Design review of an antibody Fv against a bacterial RHS repeat domain-containing protein

The starting design is an antibody Fv that lies across the strands and adjoining loops of a bacterial RHS repeat domain-containing protein. All structures and binding effects described here are computed rather than measured.

Target sequence, possibly one domain of the protein: DGRRQRYRYNAADELIAREDADGRETTYAYDRDGRLASIRVPATEHAPALVERYRWLADGRLASAGGADCEVRYT

Starting design: VH: QVQLVQSGAEVKKPGASVKVSCKASGYTFTNNLIHWVRQAPGQGLEWMGYILPLSGKTSYHQNFKDRVTMTRDTSISTAYMELSRLRSDDTAVYYCARESNTADNIAAWDIWGQGTTVTVSS VL: DIVMSQSPSSLSASVGDRVTITCKSSQSLLESIEKLNFLAWYQQKPGKSPKLLIYWASSRHSGVPDRFSGSGSGTDFTLTISSLQPEDFATYYCQQDAYQPTFGQGTKLEIK

Structure prediction before any mutation:
């Protein structure tokens, strides 16, 4: 009777969807290097869609998150 | 090459049902929302709902929720839209469209099926 | 539903003209995290499916000629064709998917 979440994986065992207890699905997409590239929550009747994108430097450091440079200026 | 290929035209009588198929190729079918949109003759585009093929979860516009069922068969990369209790004003071209989930164009509907004409007449 | 109002409903123009089509939404389409406007433009010719031109208000889809451009933010958006070509005579639709998807009523662009 607590929260129940459902998880779905691709053939490479990467998380590609999560359904929360309220039935909202969050989907996860990965770049060719296997790093998390984006998160999407589809719109509902009462709430807008949400998207967050991640960009990675070649050495594996996070270059940006959320579309803006607000947290991720390295050097 | 990425494409969506829809089933052929249908002629139906009022009160019947129609089931339109949408077969995906050239990409991993399960990872992208499939939207269904219709267009009555001479009219604009009307969103009907979507399905996420991975989970089978659907979201329907309230105008269709009691008559539409969207399903998929992941083993043949095919989405389906079934509309029941057809009326003459359901005469339209029905489209499926893929929503991108890649970071470069997320949420864009970049691939559309060719459309399926459904005619409802007595 | 979010109402998408296109203007004009129809437009006559000549090859070589600059054309603008506007689209207004009843609510802001600006997504709160990415700050993207979830507004797209489509071209549709008779008997054909819609073809994506612009997504995120201003990003040109792959293969779309650079004479097509989109601008705007929030509630007010514009599609511009900088120099019309014969193949550009079609109906154009704006569409939002910041919320449950809705389309503008369309703008028919005809040869003068």

Numbering is sequential along each chain. Heavy-chain CDR-H2 rests against target Arg8, Ile16 and Pro42 and hydrogen-bonds to Gly23 and Glu25. In CDR-H3, Glu99 forms a salt bridge with target Arg40, while Ala103 and Ile106 together meet target Arg40, Val51 and Arg53. Light-chain CDR-L1 follows the target strand from Leu50 to Arg53, CDR-L2 also reaches Arg53, and CDR-L3 meets the target loop at Pro48 and Ala49.

1. Basically, heavy-chain N31W with A103D pushes predicted binding downward. In the parent sequence, Asn31 of CDR-H1 grazes target Ile16, while Ala103 of CDR-H3 lies against target Arg53 and makes a backbone hydrogen bond to it. Neither new side chain can be placed reliably, so the contacts do not explain the decline. The parent sequence stays.

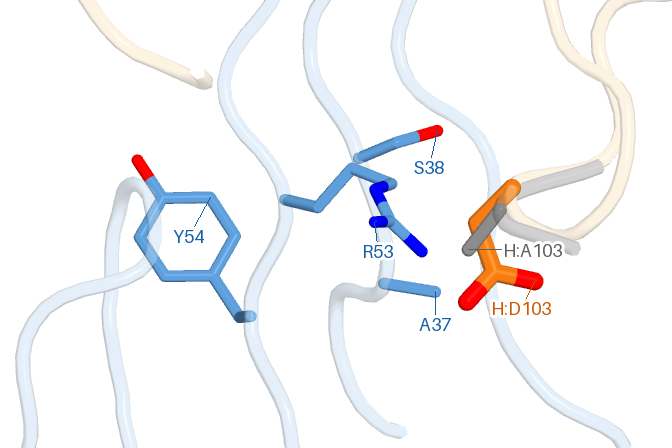
Heavy-chain A103D, with the old side chain gray, the new one orange, and target Ala37, Ser38, Arg53 and Tyr54 blue. These views use one predicted model apiece and draw its polar contacts as dashes; a bond that most other predictions lack is treated as absent in the text.

2. Taken together, heavy-chain E99Q and light-chain I33Q appear binding-neutral in the prediction. Heavy-chain Gln99 keeps only a faint contact with target Arg40 in place of the salt bridge. In CDR-L1, light-chain Gln33 gives up packing against target Leu50 and Glu52 and merely skims the surface. Heavy-chain Lys57 gains contact with target Gly23, but it is unclear why the losses cost so little. Neither substitution is kept.

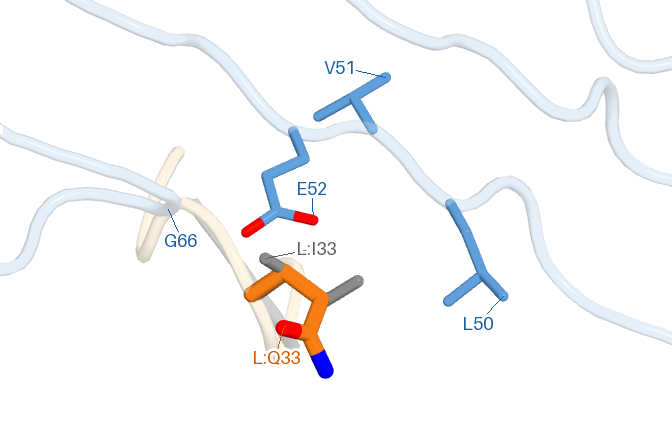
Light-chain I33Q with target Leu50, Val51, Glu52 and Gly66.

3. For heavy-chain L54I, the predicted affinity flag is sharply up. Both side chains at this CDR-H2 position sit against target Arg8 and Ile16. The gains come elsewhere, as heavy-chain Leu52 meets target Thr27 and heavy-chain Asn101 meets target Ala29. Isoleucine branches closer to the backbone, which may seat the loops better on the strands. This mutant becomes the parent sequence.

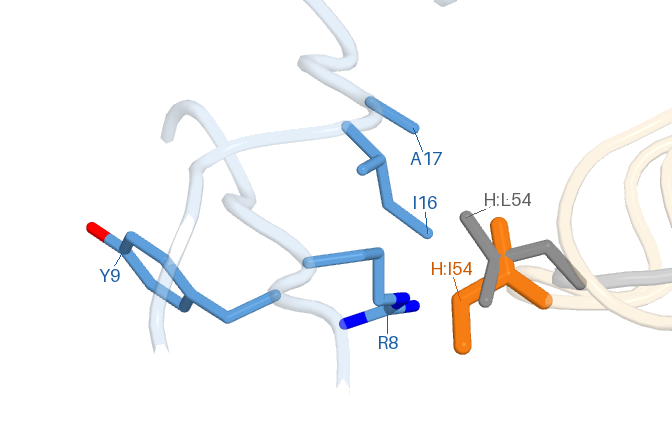
Heavy-chain L54I with target Arg8, Tyr9, Ile16 and Ala17.

4. Basically, light-chain Q100L pushes predicted binding upward. Glutamine at this CDR-L3 position lies against target Thr44 and Glu45, and leucine extends the contact to Ala43. A nonpolar side chain plausibly suits the carbon-rich parts of this loop. Heavy-chain Asn31 also engages target Ile16 and Thr27, although some contacts lapse, including a salt bridge from heavy-chain Lys57 to target Glu19. The substitution is carried forward.

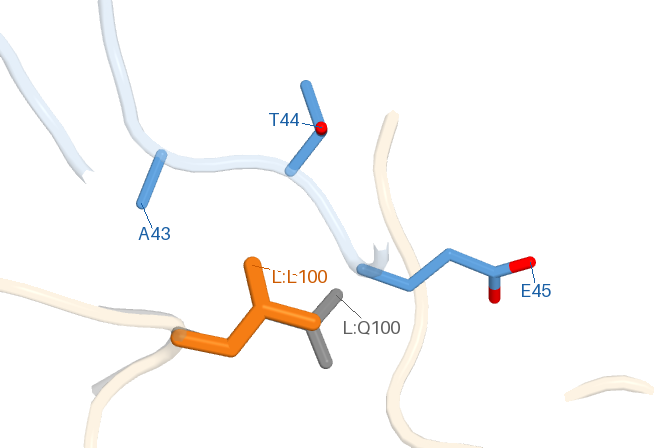
Light-chain Q100L with target Ala43, Thr44 and Glu45.

5. Taken as a pair, heavy-chain L52Q and light-chain E31K appear to strongly disfavor modelled binding. In CDR-H2, Gln52 keeps target Glu25 but loses Thr27. In CDR-L1, Lys31 loses the glutamate's contact with target Leu50 and its hydrogen bond to the Val51 backbone, only brushing Pro48 and Ala49. Lost nonpolar packing, a lost hydrogen-bond acceptor or both could be responsible. The parent sequence is unchanged.

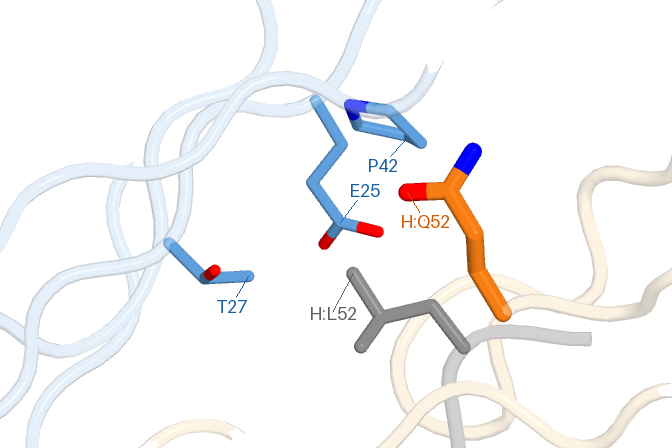
Heavy-chain L52Q with target Glu25, Thr27 and Pro42.

6. For light-chain L100S, the predicted affinity flag is sharply down. Leucine covers target Ala43, Thr44 and Glu45, whereas serine hardly reaches the first two, and heavy-chain Asn31 loses its hold on target Ile16 and Thr27. Since leucine also beats glutamine, this site seems to reward both reach and nonpolar character. Leucine stays.

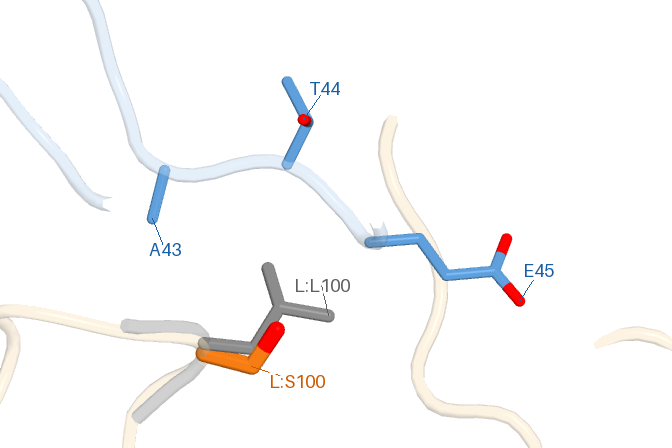
Light-chain L100S with target Ala43, Thr44 and Glu45.

7. Basically, light-chain E34F pushes computed binding far downward. Glu34 of CDR-L1 forms a salt bridge with target Arg53 and hydrogen-bonds to the backbone of Arg53 and Gly66. Phenylalanine still lies against target Val51, Glu52 and Gly66 and adds a backbone bond to Gly67, but its ring cannot replace the carboxylate's polar interactions. That loss probably outweighs the gains elsewhere, including a salt bridge from light-chain Asp97 to target Arg40. The mutant is dropped.

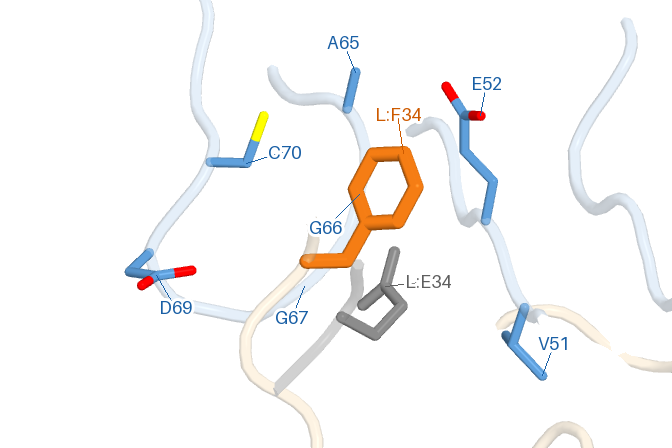
Light-chain E34F with nearby target residues, including Val51, Glu52, Gly66 and Gly67.

8. Taken on its own, light-chain A98V appears binding-neutral in the model. This CDR-L3 residue hydrogen-bonds to target Ala49 backbone to backbone, which valine does as well as alanine. Heavy-chain Ser55 loses contact with target Arg8, and light-chain Phe38 with target Ala49, at no evident cost. The parent sequence keeps alanine.

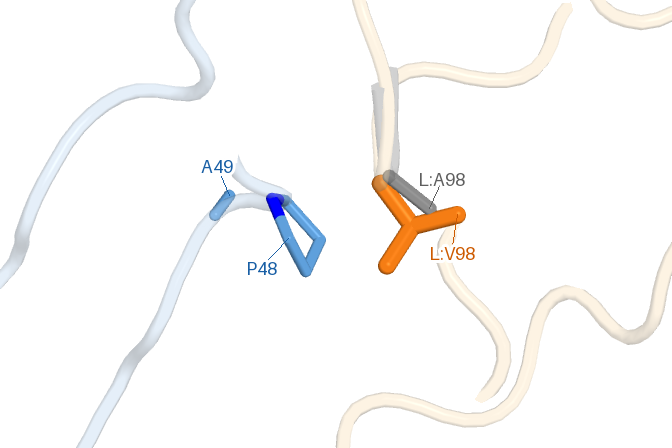
Light-chain A98V with target Pro48 and Ala49.

9. For heavy-chain N105S, the predicted affinity flag is flat. Although the position is in CDR-H3, neither asparagine nor serine makes a lasting contact with the target, which probably explains the indifference. The substitution is not kept.

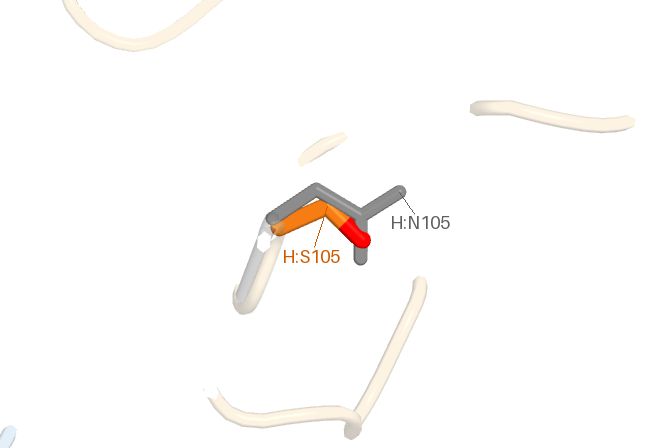
Heavy-chain N105S, with no target residue near enough to be drawn.

10. Basically, heavy-chain N101I with light-chain F38L pushes predicted binding upward. In CDR-H3, Ile101 keeps the backbone hydrogen bond to target Ser38 and adds nonpolar contact with Ala29. In CDR-L1, the smaller Leu38 gives up the ring's packing against target Ala49 and Val51. Among the surrounding changes, heavy-chain Ile106 reaches target Arg53 and light-chain Asp97 forms a salt bridge with target Arg40. Neither substitution can be credited alone, and both enter the parent sequence.

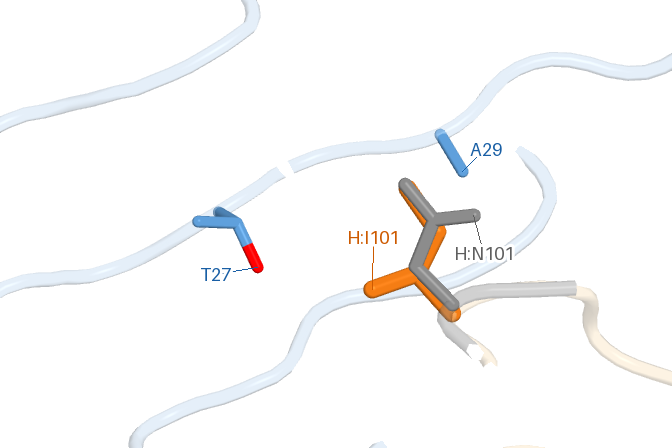
Heavy-chain N101I with target Thr27 and Ala29.

11. Taken on its own in the new parent sequence, light-chain A98V again appears neutral for predicted binding. The backbone bond to target Ala49 persists, suggesting that the side chain matters little here. Heavy-chain Thr30 gains contact with target Ile16, while light-chain Glu31 loses its contact with target Leu50 and its bond to Val51. Alanine stays.

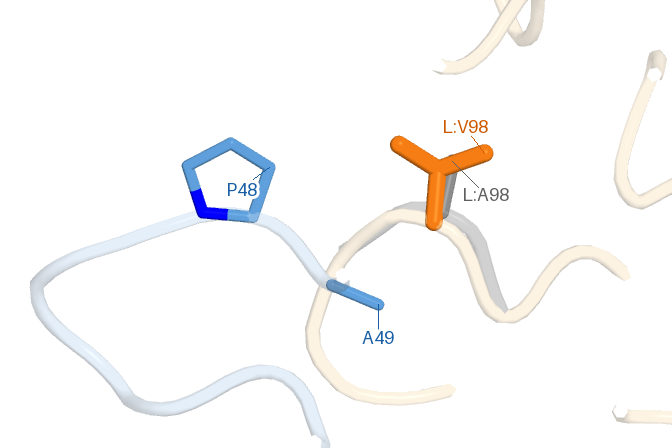
Light-chain A98V beside target Pro48 and Ala49.

12. For heavy-chain I101R with light-chain I33L, the predicted affinity flag is sharply down. Heavy-chain Arg101 keeps the isoleucine's contacts and adds packing and hydrogen bonds at target Thr27 and Tyr28. Light-chain Leu33 keeps target Leu50 but loses Glu52. The contacts alone do not explain so large a fall. Partly burying a charge may cost more than the new bonds return, but the two effects cannot be separated. Both substitutions are dropped.

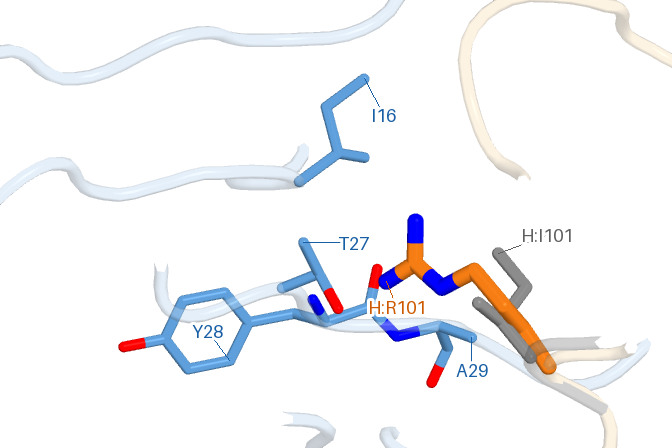
Heavy-chain I101R with target Ile16, Thr27, Tyr28 and Ala29.

13. Basically, heavy-chain I54M pushes expected binding downward. Methionine keeps target Arg8 and Ile16 and also reaches Ala17, yet heavy-chain Leu52 loses the contact with target Thr27 that arrived with isoleucine. Since leucine and methionine both fare worse, branching near the backbone seems to matter more than length. Isoleucine is retained.

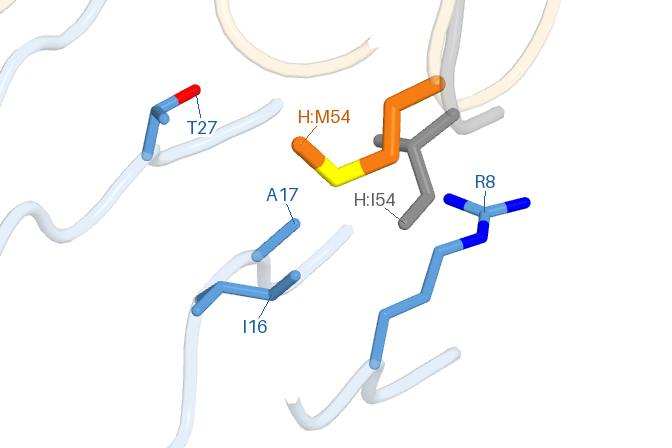
Heavy-chain I54M with target Arg8, Ile16, Ala17 and Thr27.

14. Taken on its own, light-chain L36F appears to disfavor predicted binding. Leucine at this CDR-L1 position only grazes target Val51 and Arg53, while phenylalanine lies against both. However, light-chain Glu34 loses its salt bridge to target Arg53, and light-chain Ile33 loses target Glu52. The ring may gain its contacts by displacing more valuable ones. The parent sequence stands.

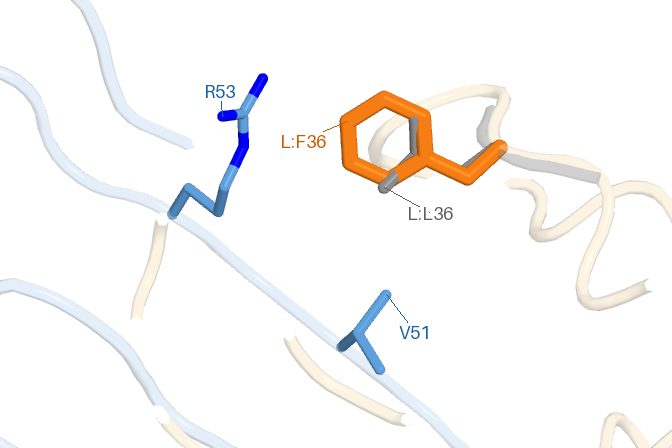
Light-chain L36F with target Val51 and Arg53.

15. For light-chain E34R, the predicted affinity flag is sharply down. Arginine forms a salt bridge with target Glu52 but forfeits the glutamate's packing, its bridge to Arg53 and its bonds to the backbone of Arg53, Gly66 and Gly67. Together with E34F, this suggests that the site needs an acidic hydrogen-bond acceptor. Glutamate stays.

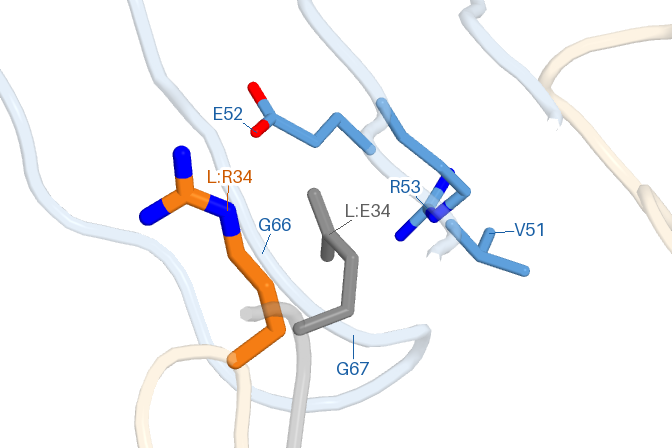
Light-chain E34R with target Val51, Glu52, Arg53, Gly66 and Gly67.

The best design overall is mutant 10, which carries heavy-chain L54I and N101I and light-chain F38L and Q100L. Its predicted binding is far better than that of the starting design, and its interface is modelled with moderate confidence.

Final design: VH: QVQLVQSGAEVKKPGASVKVSCKASGYTFTNNLIHWVRQAPGQGLEWMGYILPISGKTSYHQNFKDRVTMTRDTSISTAYMELSRLRSDDTAVYYCARESITADNIAAWDIWGQGTTVTVSS VL: DIVMSQSPSSLSASVGDRVTITCKSSQSLLESIEKLNLLAWYQQKPGKSPKLLIYWASSRHSGVPDRFSGSGSGTDFTLTISSLQPEDFATYYCQQDAYLPTFGQGTKLEIK

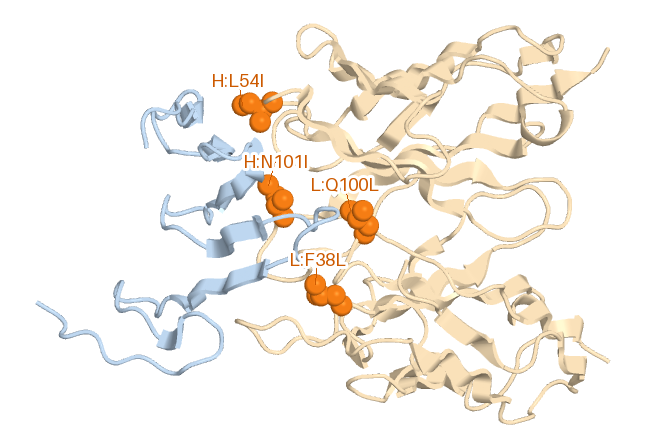
The whole final complex, with the target pale blue, the binder pale orange and side chains that differ from the start as orange spheres.

Against this target, the predictions most clearly favor three side chains. Light-chain Glu34 supplies an acid for target Arg53 and the nearby backbone. Heavy-chain Ile54 places a compact, beta-branched group against target Arg8 and Ile16. Light-chain Leu100 gives nonpolar cover to the target loop from Ala43 to Glu45.

With less certainty, because the evidence comes from paired substitutions, they favor aliphatic residues at heavy-chain 52 and 101, facing target Thr27 and Ala29, along with light-chain Glu31 and Leu38. Light-chain 98 and heavy-chain 105 tolerate the modest changes tried, and the salt bridge from heavy-chain Glu99 appears dispensable in the one pairing tested.

The predictions argue against an aromatic or basic residue at light-chain 34, a small polar one at light-chain 100, a ring at light-chain 36, and leucine or methionine at heavy-chain 54. Extra contact alone is a poor guide here: larger side chains can touch more of the target and still lower predicted binding, so the interactions of their neighbors need as much attention as their own.